Researcher: Which surface of HutX, the heme utilization carrier protein from Desulfovibrio, does this 82-residue minibinder cover?

The target sequence is MSDFVQVVRQKVTENPSVMLMSLAKELGRPEADVVAALPDEMRVRVSKNDFGAIWAAMTGWESCTFITIGCGGVVEVEGKLPQGNFMHGMFNLTDKQCPLGGHLFINRLEHIWFVSKPFFNKESHSVQFFDAAGDQMFAVYLGRNEQREIIPSVKEAYMHMRSEFAV

The starting binder is MTRAERNLEALQIAISSRRFRDAVPDELADLAYSVLDKIRASGGRDQEALEVLAEAIELAQRGDEERAKRLLRAFVRRHGLR

Modelled complex:
């Protein structure tokens, strides 16, 4: 086990809710490297070539939170995830009934990880997408109900995906 | 550079998110916003506020929300924040 992996796992053992972005900055490494160094139970490696199938599965979730972090801010969209089409190196979001629209530059996509790691001591699961530099492009978090609990049907679907897409 | 200074961007992103508001008690979130506003007003240079916020967030991440609230309340009262 490398020194980096050992340090990440020690930090996560001390505080399972430590933010991945915070660890990446503290350790001077891309966020994807931190995800890859997480304890095995907290992460599943997935092929980037499965993007289309993974996205299609997530459109079946009752609700989710789509998050993207950019130089101008953080955008969070809560609700159903829209269907999309591959076109010209992009993935175009096409469902007018969904609040999220636009284009995802999936030609930049290099890593997909399923992440199961607490957030502020609450159960949290997400599908996270990274570019070749290991920087997060966007993430999709499992939806919660009005009681702030993860929607059971969405958690069940996510757990099936963890088994189905694991490499 | 302090741990808090290295992580200011990450702290801002975390506590400004809807996910944070959904994960912690409302009072804790409101207190964290007040301290973040003081940090922003200083151009990110208020070392005491940075350290207090970072410590409170770490406590909250570990589930020690009452101690996080007490730490933030003490700072807010000491500095006359809203």
């Amino acid at each position: 086990m490398s020194d980096f992996v050992q340090v990440v796992r020690q930090k996560v053992t001390e505080n399972p809710s430590v933010m991945l972005m915070s660890l990446a900055k503290e350790l001077g490494r891309p966020e994807a490297d931190v995800v890859a160094a997480l304890p095995d139970e907290m992460r599943v490696r997935v092929s980037k070539n499965d993007f289309g199938a993974i996205w299609a599965a997530m459109t079946g979730w009752e609700s989710c939170t789509f998050i993207t972090i950019g130089c101008g801010g953080v955008v969070e969209v809560e609700g159903k995830l829209p269907q999309g089409n591959f076109m010209h190196g992009m993935f175009n979001l096409t469902d007018k009934q969904c609040p999220l629209g636009g284009h995802l530059f999936i030609n930049r996509l290099e890593h997909i990880w399923f992440v199961s790691k607490p957030f502020f001591n609450k159960e949290s699961h997400s599908v996270q997408f990274f570019d070749a530099a290991g920087d997060q492009m966007f993430a999709v978090y499992l939806g919660r109900n009005e009681q702030r609990e993860i929607i059971p049907s969405v958690k069940e679907a996510y757990m099936h995906m963890r088994s189905e897409f694991a490499v | 550079m302090t741990r808090a200074e290295r992580n200011l961007e990450a702290l801002q992103i975390a506590i400004s998110s809807r996910r944070f508001r959904d994960a912690v008690p409302d009072e804790l979130a409101d207190l964290a916003y007040s301290v973040l506003d003081k940090i922003r007003a200083s151009g990110g240079r208020d070392q005491e506020a940075l350290e207090v916020l970072a410590e409170a967030i770490e406590l909250a991440q570990r589930g020690d929300e009452e101690r996080a609230k007490r730490l933030l309340r003490a700072f807010v009262r000491r500095h006359g924040l809203r």

Modeller: It covers a target helix bearing M21, S22 and K25, strands bearing I67, I69, V74, E76 and Y141, and loops that include N15 to M19, F119 to K122, and R148. Every structure and binding outcome here comes from computation rather than measurement.

Researcher: The first step is G63->H, at a binder loop glycine that only grazes target N121. If we swap it in, does the binder hold on any differently?

Modeller: Yes, it is predicted to lose hold, so the start remains the current lead. The histidine lies against target N121 and hydrogen-bonds to it, but binder A23 loses its packing with target F119 and its backbone hydrogen bond to K122. Making room for the ring may shift neighbouring contacts.

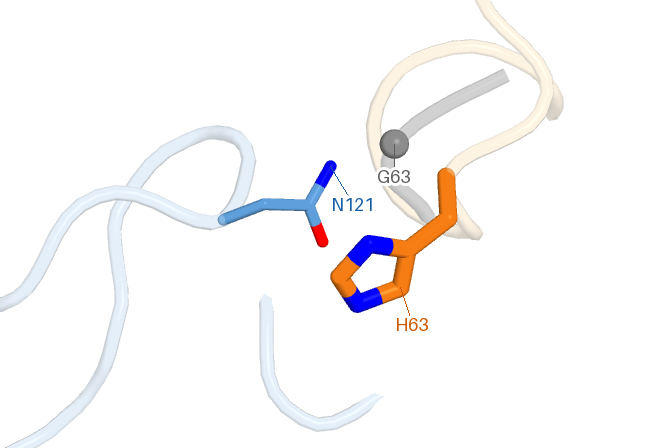
G63->H beside target N121, with the old residue gray, the new side chain orange and target residues blue. Throughout, dashed lines are the polar contacts of just the one model drawn; the text counts only contacts that most of the models share.

Researcher: Binder S17, in a loop, brushes target E76 and F119. Could S17->T cost some grip?

Modeller: No, the predicted grip tightens, and this becomes the current lead. Threonine rests against target E76, and binder R19 gains hydrogen bonds to target E76 and S124. Target R148 trades a salt bridge with binder D26 for a backbone hydrogen bond with D22. The branched side chain may steady the turn into helix 2.

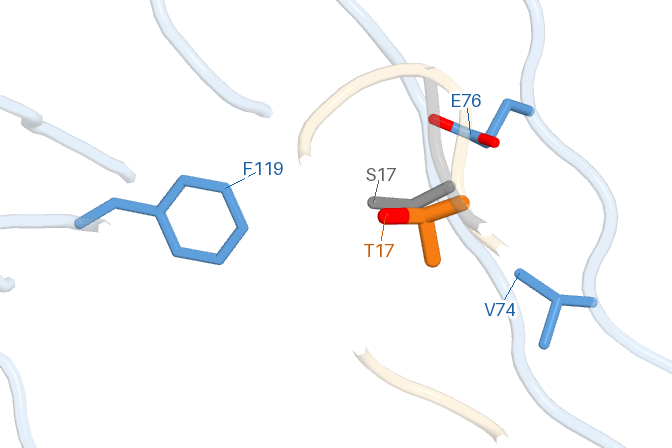
S17->T with target V74, E76 and F119.

Researcher: In binder helix 2, R18 has a backbone hydrogen bond to target E76 and a salt bridge with E78. Is R18->Y favourable?

Modeller: No, it is predicted to be strongly unfavourable. Tyrosine keeps the backbone bond and leans on target E76, but the salt bridge disappears. This acidic patch probably prefers a positive partner.

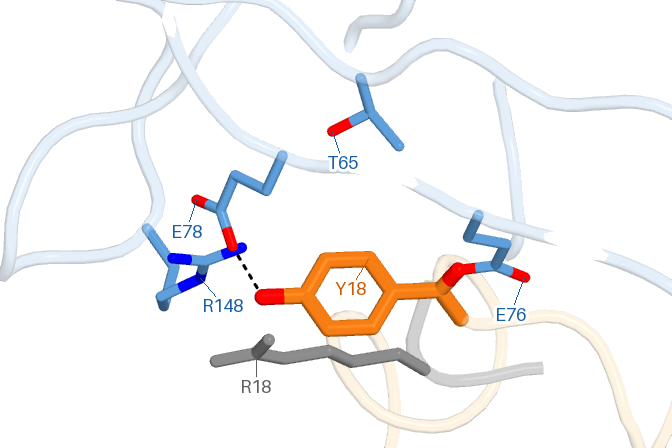
R18->Y with target E76, E78 and R148.

Researcher: Binder Q61, in helix 4, hydrogen-bonds to target N15, makes backbone hydrogen bonds with target S17 and N121, and lies against S17 and F120. Binder G63 grazes that same N121. Is Q61->N/G63->S worth synthesizing for tighter binding?

Modeller: No, it is expected to bind far worse. Asparagine keeps similar partners and serine hydrogen-bonds to target N121, but binder E65 loses its salt bridge with target K122. The shorter amide or the loss of glycine could distort this corner; their effects aren't separated.

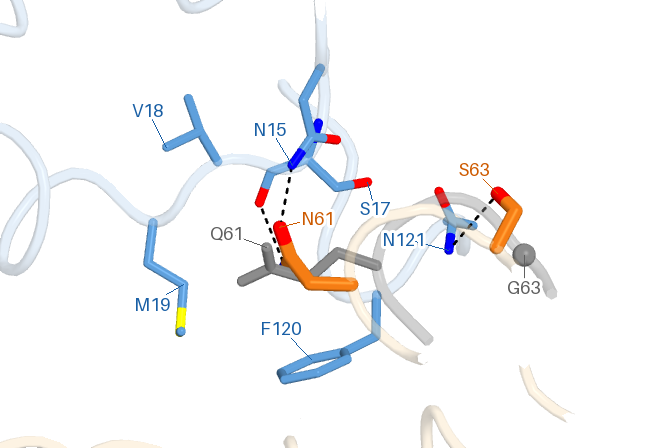
Q61->N/G63->S with target N15, S17, F120 and N121.

Researcher: Binder R6, in helix 1, just reaches target K25. Binder R19, in helix 2, lies across target I67, F119 and Y141 and hydrogen-bonds with E76 and S124. How's binding affected by R6->Y/R19->T?

Modeller: Very negatively, in the prediction. Tyrosine merely brushes target S22, and threonine retains only target F119. Losing arginine's long reach is a plausible cause, though binder A10 also leaves the target helix, and either mutation may contribute.

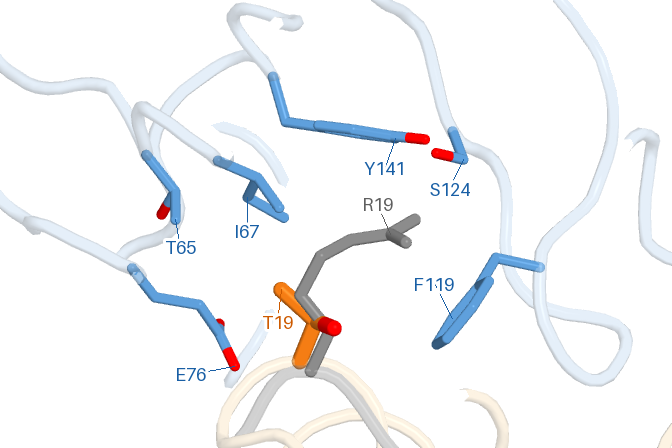
R19->T with target I67, E76, F119, S124 and Y141.

Researcher: Binder loop residue V24 touches target F120, as does binder Q61 amid its hydrogen bonds. Does V24->L/Q61->R hold on any differently?

Modeller: Yes, it loses much of its predicted hold. No reliable bound arrangement emerges, so the new contacts are unknown. The larger side chains may crowd target F120.

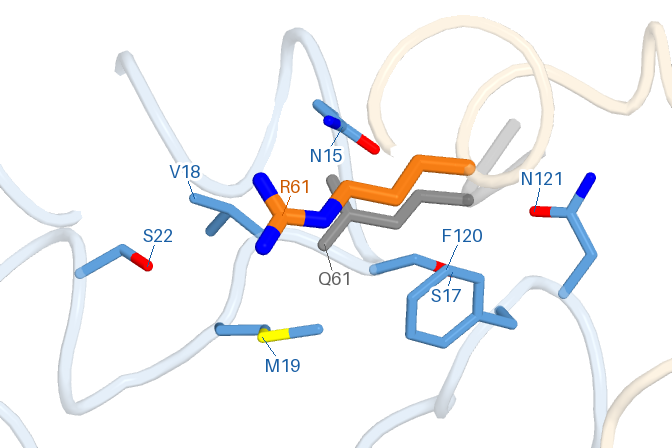
Q61->R with target N15, S17, F120 and N121.

Researcher: Binder A23, in helix 2, meets target F119 and has a backbone hydrogen bond to K122, while binder Q61 links the target's N15 and F120 loops. Could A23->G/Q61->V cost some grip?

Modeller: Yes, the modelled grip loosens sharply, and the binder's placement is uncertain. Glycine may destabilize the helix, and valine has no amide to offer, so either could be responsible.

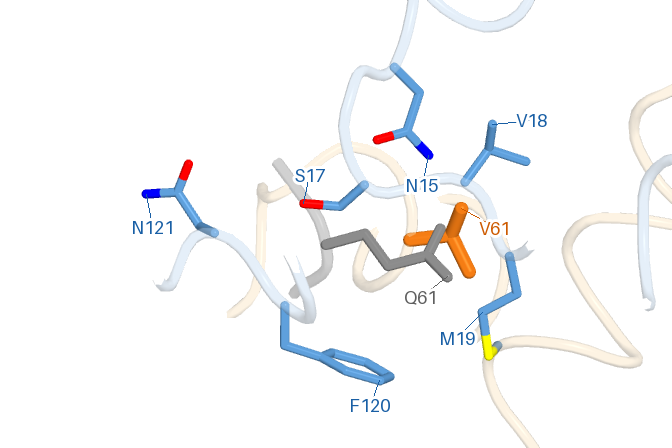
Q61->V laid onto the earlier design's pose, with target N15, S17 and F120.

Researcher: Is R18->Y/A23->L favourable, given that the arginine pairs with target E78 and the alanine sits against target F119?

Modeller: No, it is computed to be very unfavourable. Leucine reaches target F119, K122 and R144, but the E78 salt bridge goes, as does binder R19's backbone bond to target E76. R18->Y alone already brings a large loss, so leucine's own effect is unclear.

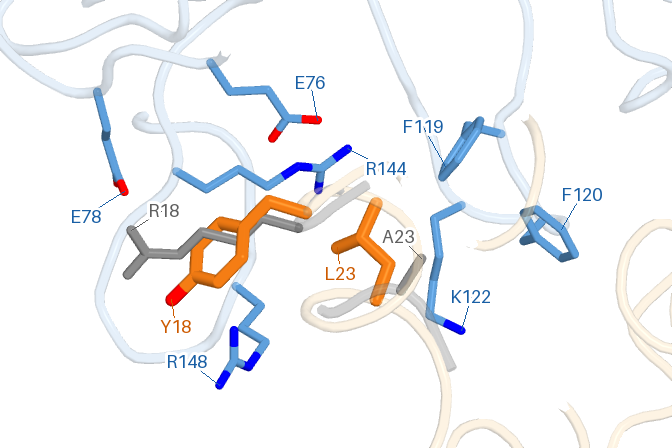
R18->Y/A23->L with target E76, E78, F119, K122 and R144.

Researcher: In binder helix 4, E58 skims target N15, to which binder Q61 hydrogen-bonds. Is E58->D/Q61->L worth synthesizing?

Modeller: No, predicted binding is far worse. Aspartate still skims target N15. Leucine lies against target S17, M19 and F120 without glutamine's hydrogen bonds, and binder E65 loses its salt bridge. Nonpolar contact seems a poor substitute here, although the mutations aren't separated.

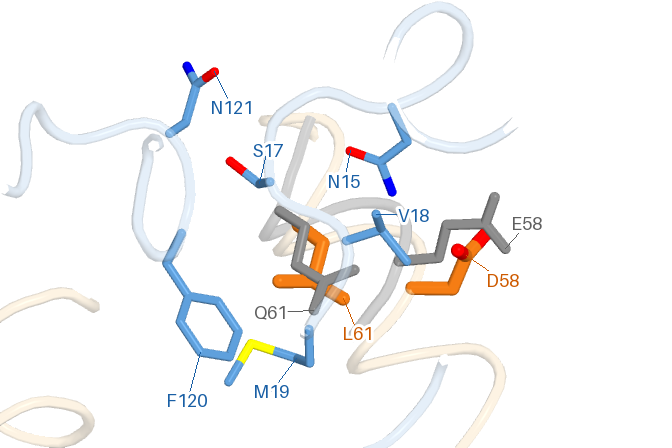
E58->D/Q61->L with target N15, S17, M19 and F120.

Researcher: In binder helix 1, R3 touches target E26 and sits near the similarly charged K11, while binder I13 rests on target M21 and I69. How's binding affected by R3->A/I13->T?

Modeller: It isn't, really, as modelled. Alanine makes no lasting contact, and threonine keeps both of isoleucine's partners. Relief from charge repulsion might offset the lost packing.

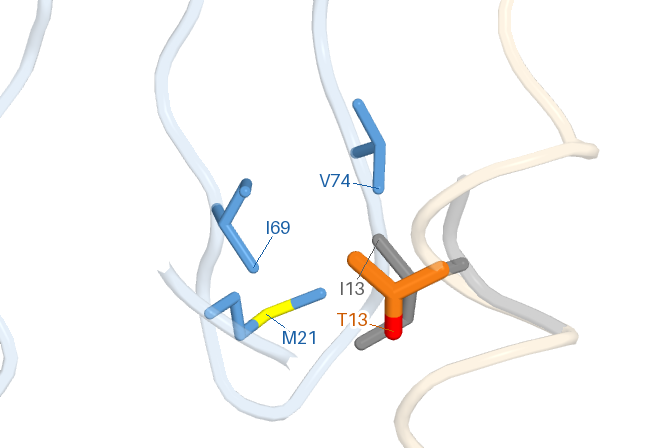
I13->T with target M21, I69 and V74.

Researcher: R3->E/E55->A reverses that charge near target K11 and trims a binder helix 4 residue with no lasting target contact. Does the hold change?

Modeller: Not really; it is predicted to stay about the same. Neither new residue engages the target, which suggests both positions are peripheral.

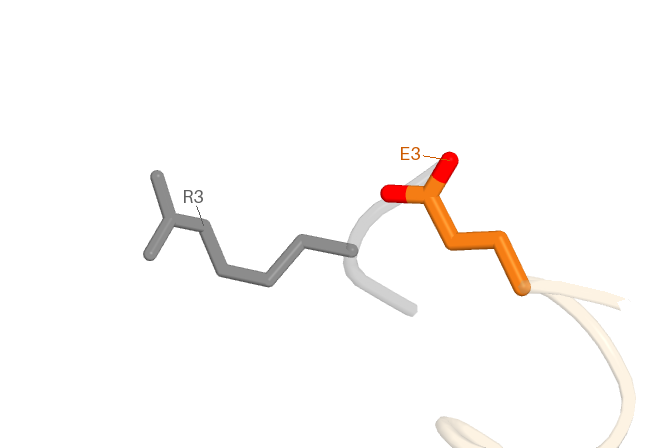
R3->E with the old binder laid onto the new pose and no target residue close enough to draw.

Researcher: In binder helix 2, F20 lies against target F120, and binder A23 against target F119. Could F20->R/A23->I cost some grip?

Modeller: Yes, the predicted grip loosens greatly, with no dependable pose to read contacts from. A charge beside those aromatic rings, or extra bulk in place of alanine, could spoil the fit.

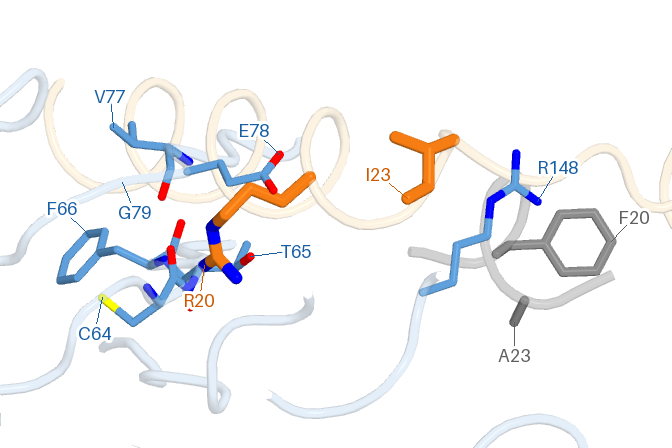
F20->R/A23->I laid onto the earlier design's pose, with target T65, E78 and R148.

Researcher: Is R3->N/Q61->Y favourable? It replaces the arginine beside target K11 and E26, and the glutamine bonded to target N15, S17 and N121.

Modeller: No, the prediction is strongly unfavourable, and the binder can't be placed reliably. Other variants tolerate changes at binder position 3, so the bulky tyrosine is the likelier cause.

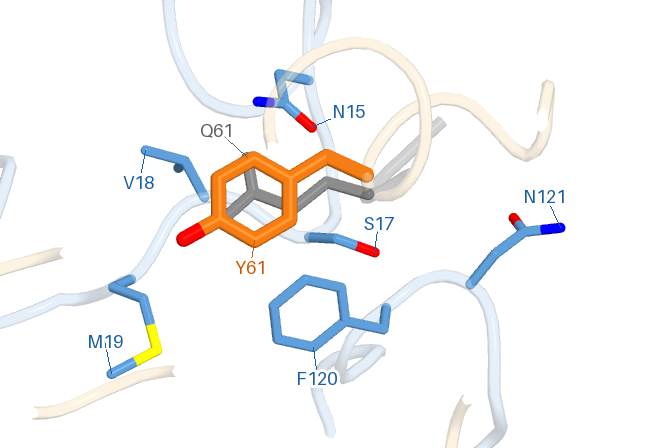
Q61->Y with target N15, S17, F120 and N121.

Researcher: Binder R40, in helix 3, has no persistent target contact. Is R40->L worth synthesizing?

Modeller: Probably not; predicted binding looks unchanged, presumably because leucine also stays clear of the target. The current lead still carries only S17->T.

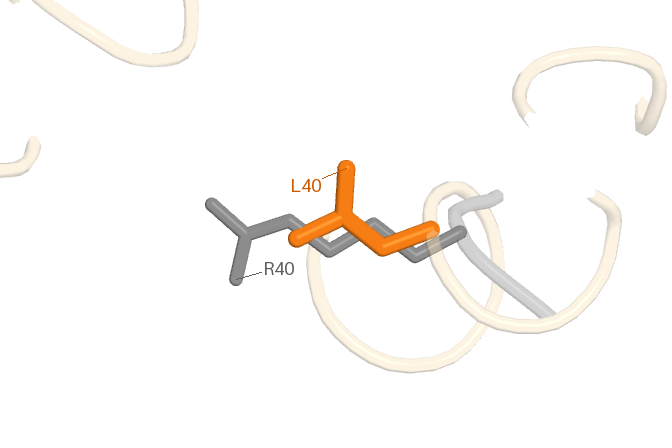
R40->L, with no target residue near enough to show.

Researcher: Binder L11, in helix 1, has no regular target partner, and binder E65, in helix 5, forms a salt bridge with target K122. How's binding affected by L11->Y/E65->Y?

Modeller: Positively, in the prediction, and both join the current lead. Binder Y11 settles against target M19, and binder Y65 hydrogen-bonds to the backbone of target F120. Binder R6 and N7 gain hydrogen bonds to target K25 and S22, respectively. Together these seem to outweigh the salt bridges lost at binder positions 9 and 65, though neither tyrosine can take sole credit.

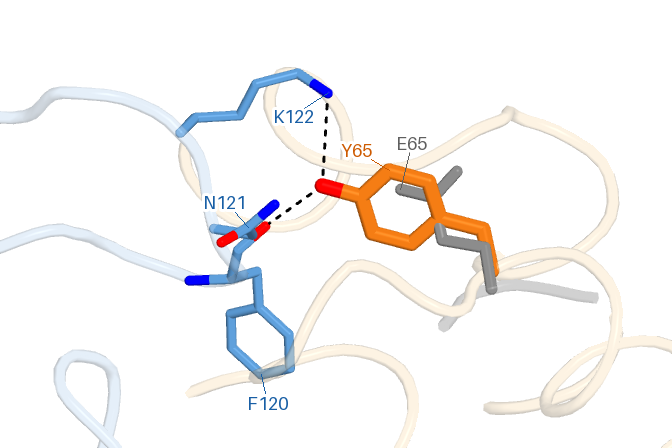
E65->Y with target F120, N121 and K122.

Researcher: Binder I13 now touches target M21, I69 and V74, and binder V24 touches target F120. If we swap in I13->L/V24->W, does it hold on differently?

Modeller: Yes, it is predicted to lose a great deal of hold. Leucine keeps only target M21, while tryptophan stays on target F120 and adds a backbone hydrogen bond to R148. Leucine's different branching or tryptophan's bulk may fit poorly.

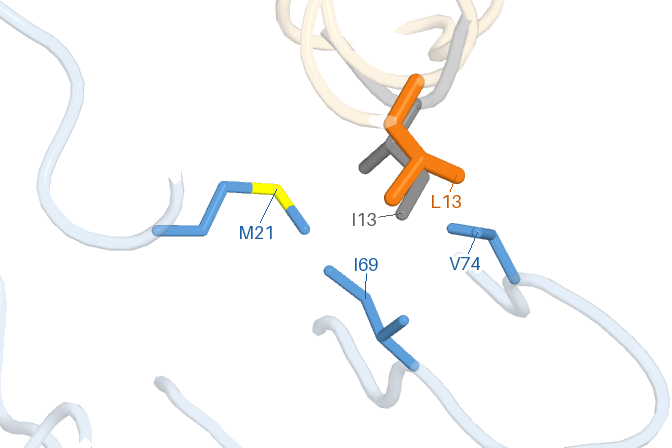
I13->L with target M21, I69 and V74.

Researcher: Neither Y33 nor R40, in binder helix 3, consistently touches the target. Could Y33->M/R40->L cost some grip?

Modeller: No, the computed grip tightens, and both are carried forward. Neither new residue engages the target, so contacts don't explain the gain. R40->L alone looks neutral on an earlier lead, which hints at the methionine or the combination.

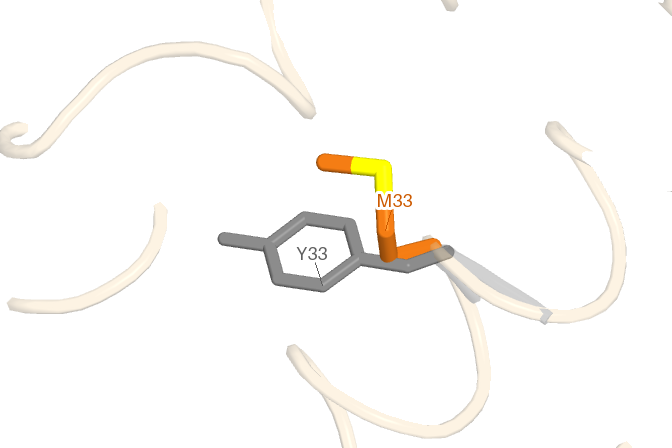
Y33->M, with no target residue close enough to draw.

Researcher: Which design ranks best overall?

Modeller: The one carrying L11->Y/S17->T/Y33->M/R40->L/E65->Y, which is predicted to bind far better than the start and has a confidently modelled interface.

Its sequence is MTRAERNLEAYQIAISTRRFRDAVPDELADLAMSVLDKILASGGRDQEALEVLAEAIELAQRGDYERAKRLLRAFVRRHGLR

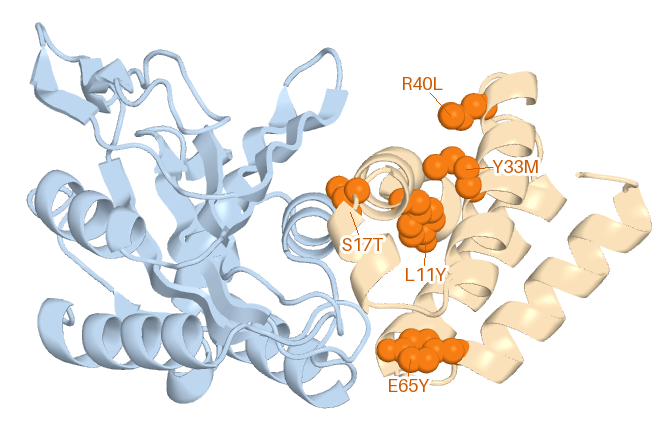
The whole final complex, with the target pale blue, the binder pale orange and side chains that differ from the start as orange spheres.

Researcher: What does this target want from a binder?

Modeller: The predictions favour snug nonpolar cover for target F119 and F120, supplied by binder F20, A23, V24, I57 and A60. Beside that, they favour glutamine at binder position 61, hydrogen-bonding to target N15 and S17. Along the target strands they favour threonine at binder position 17 and arginines at 18 and 19, one pairing with target E78 and the other spanning I67, F119 and Y141. Binder I13 covers target M21 and I69, and threonine appears tolerable there. Binder Y11 and Y65 are favoured as a pair, reaching target M19 and the F120 backbone.

The clearest things to avoid are tyrosine at binder position 18 and histidine at 63, each predicted to weaken binding alone. Every variant replacing binder Q61 also has far worse predicted binding, as do those shortening R19, charging F20, altering A23 or enlarging V24, although all of these involve paired mutations, so the individual blame is less certain.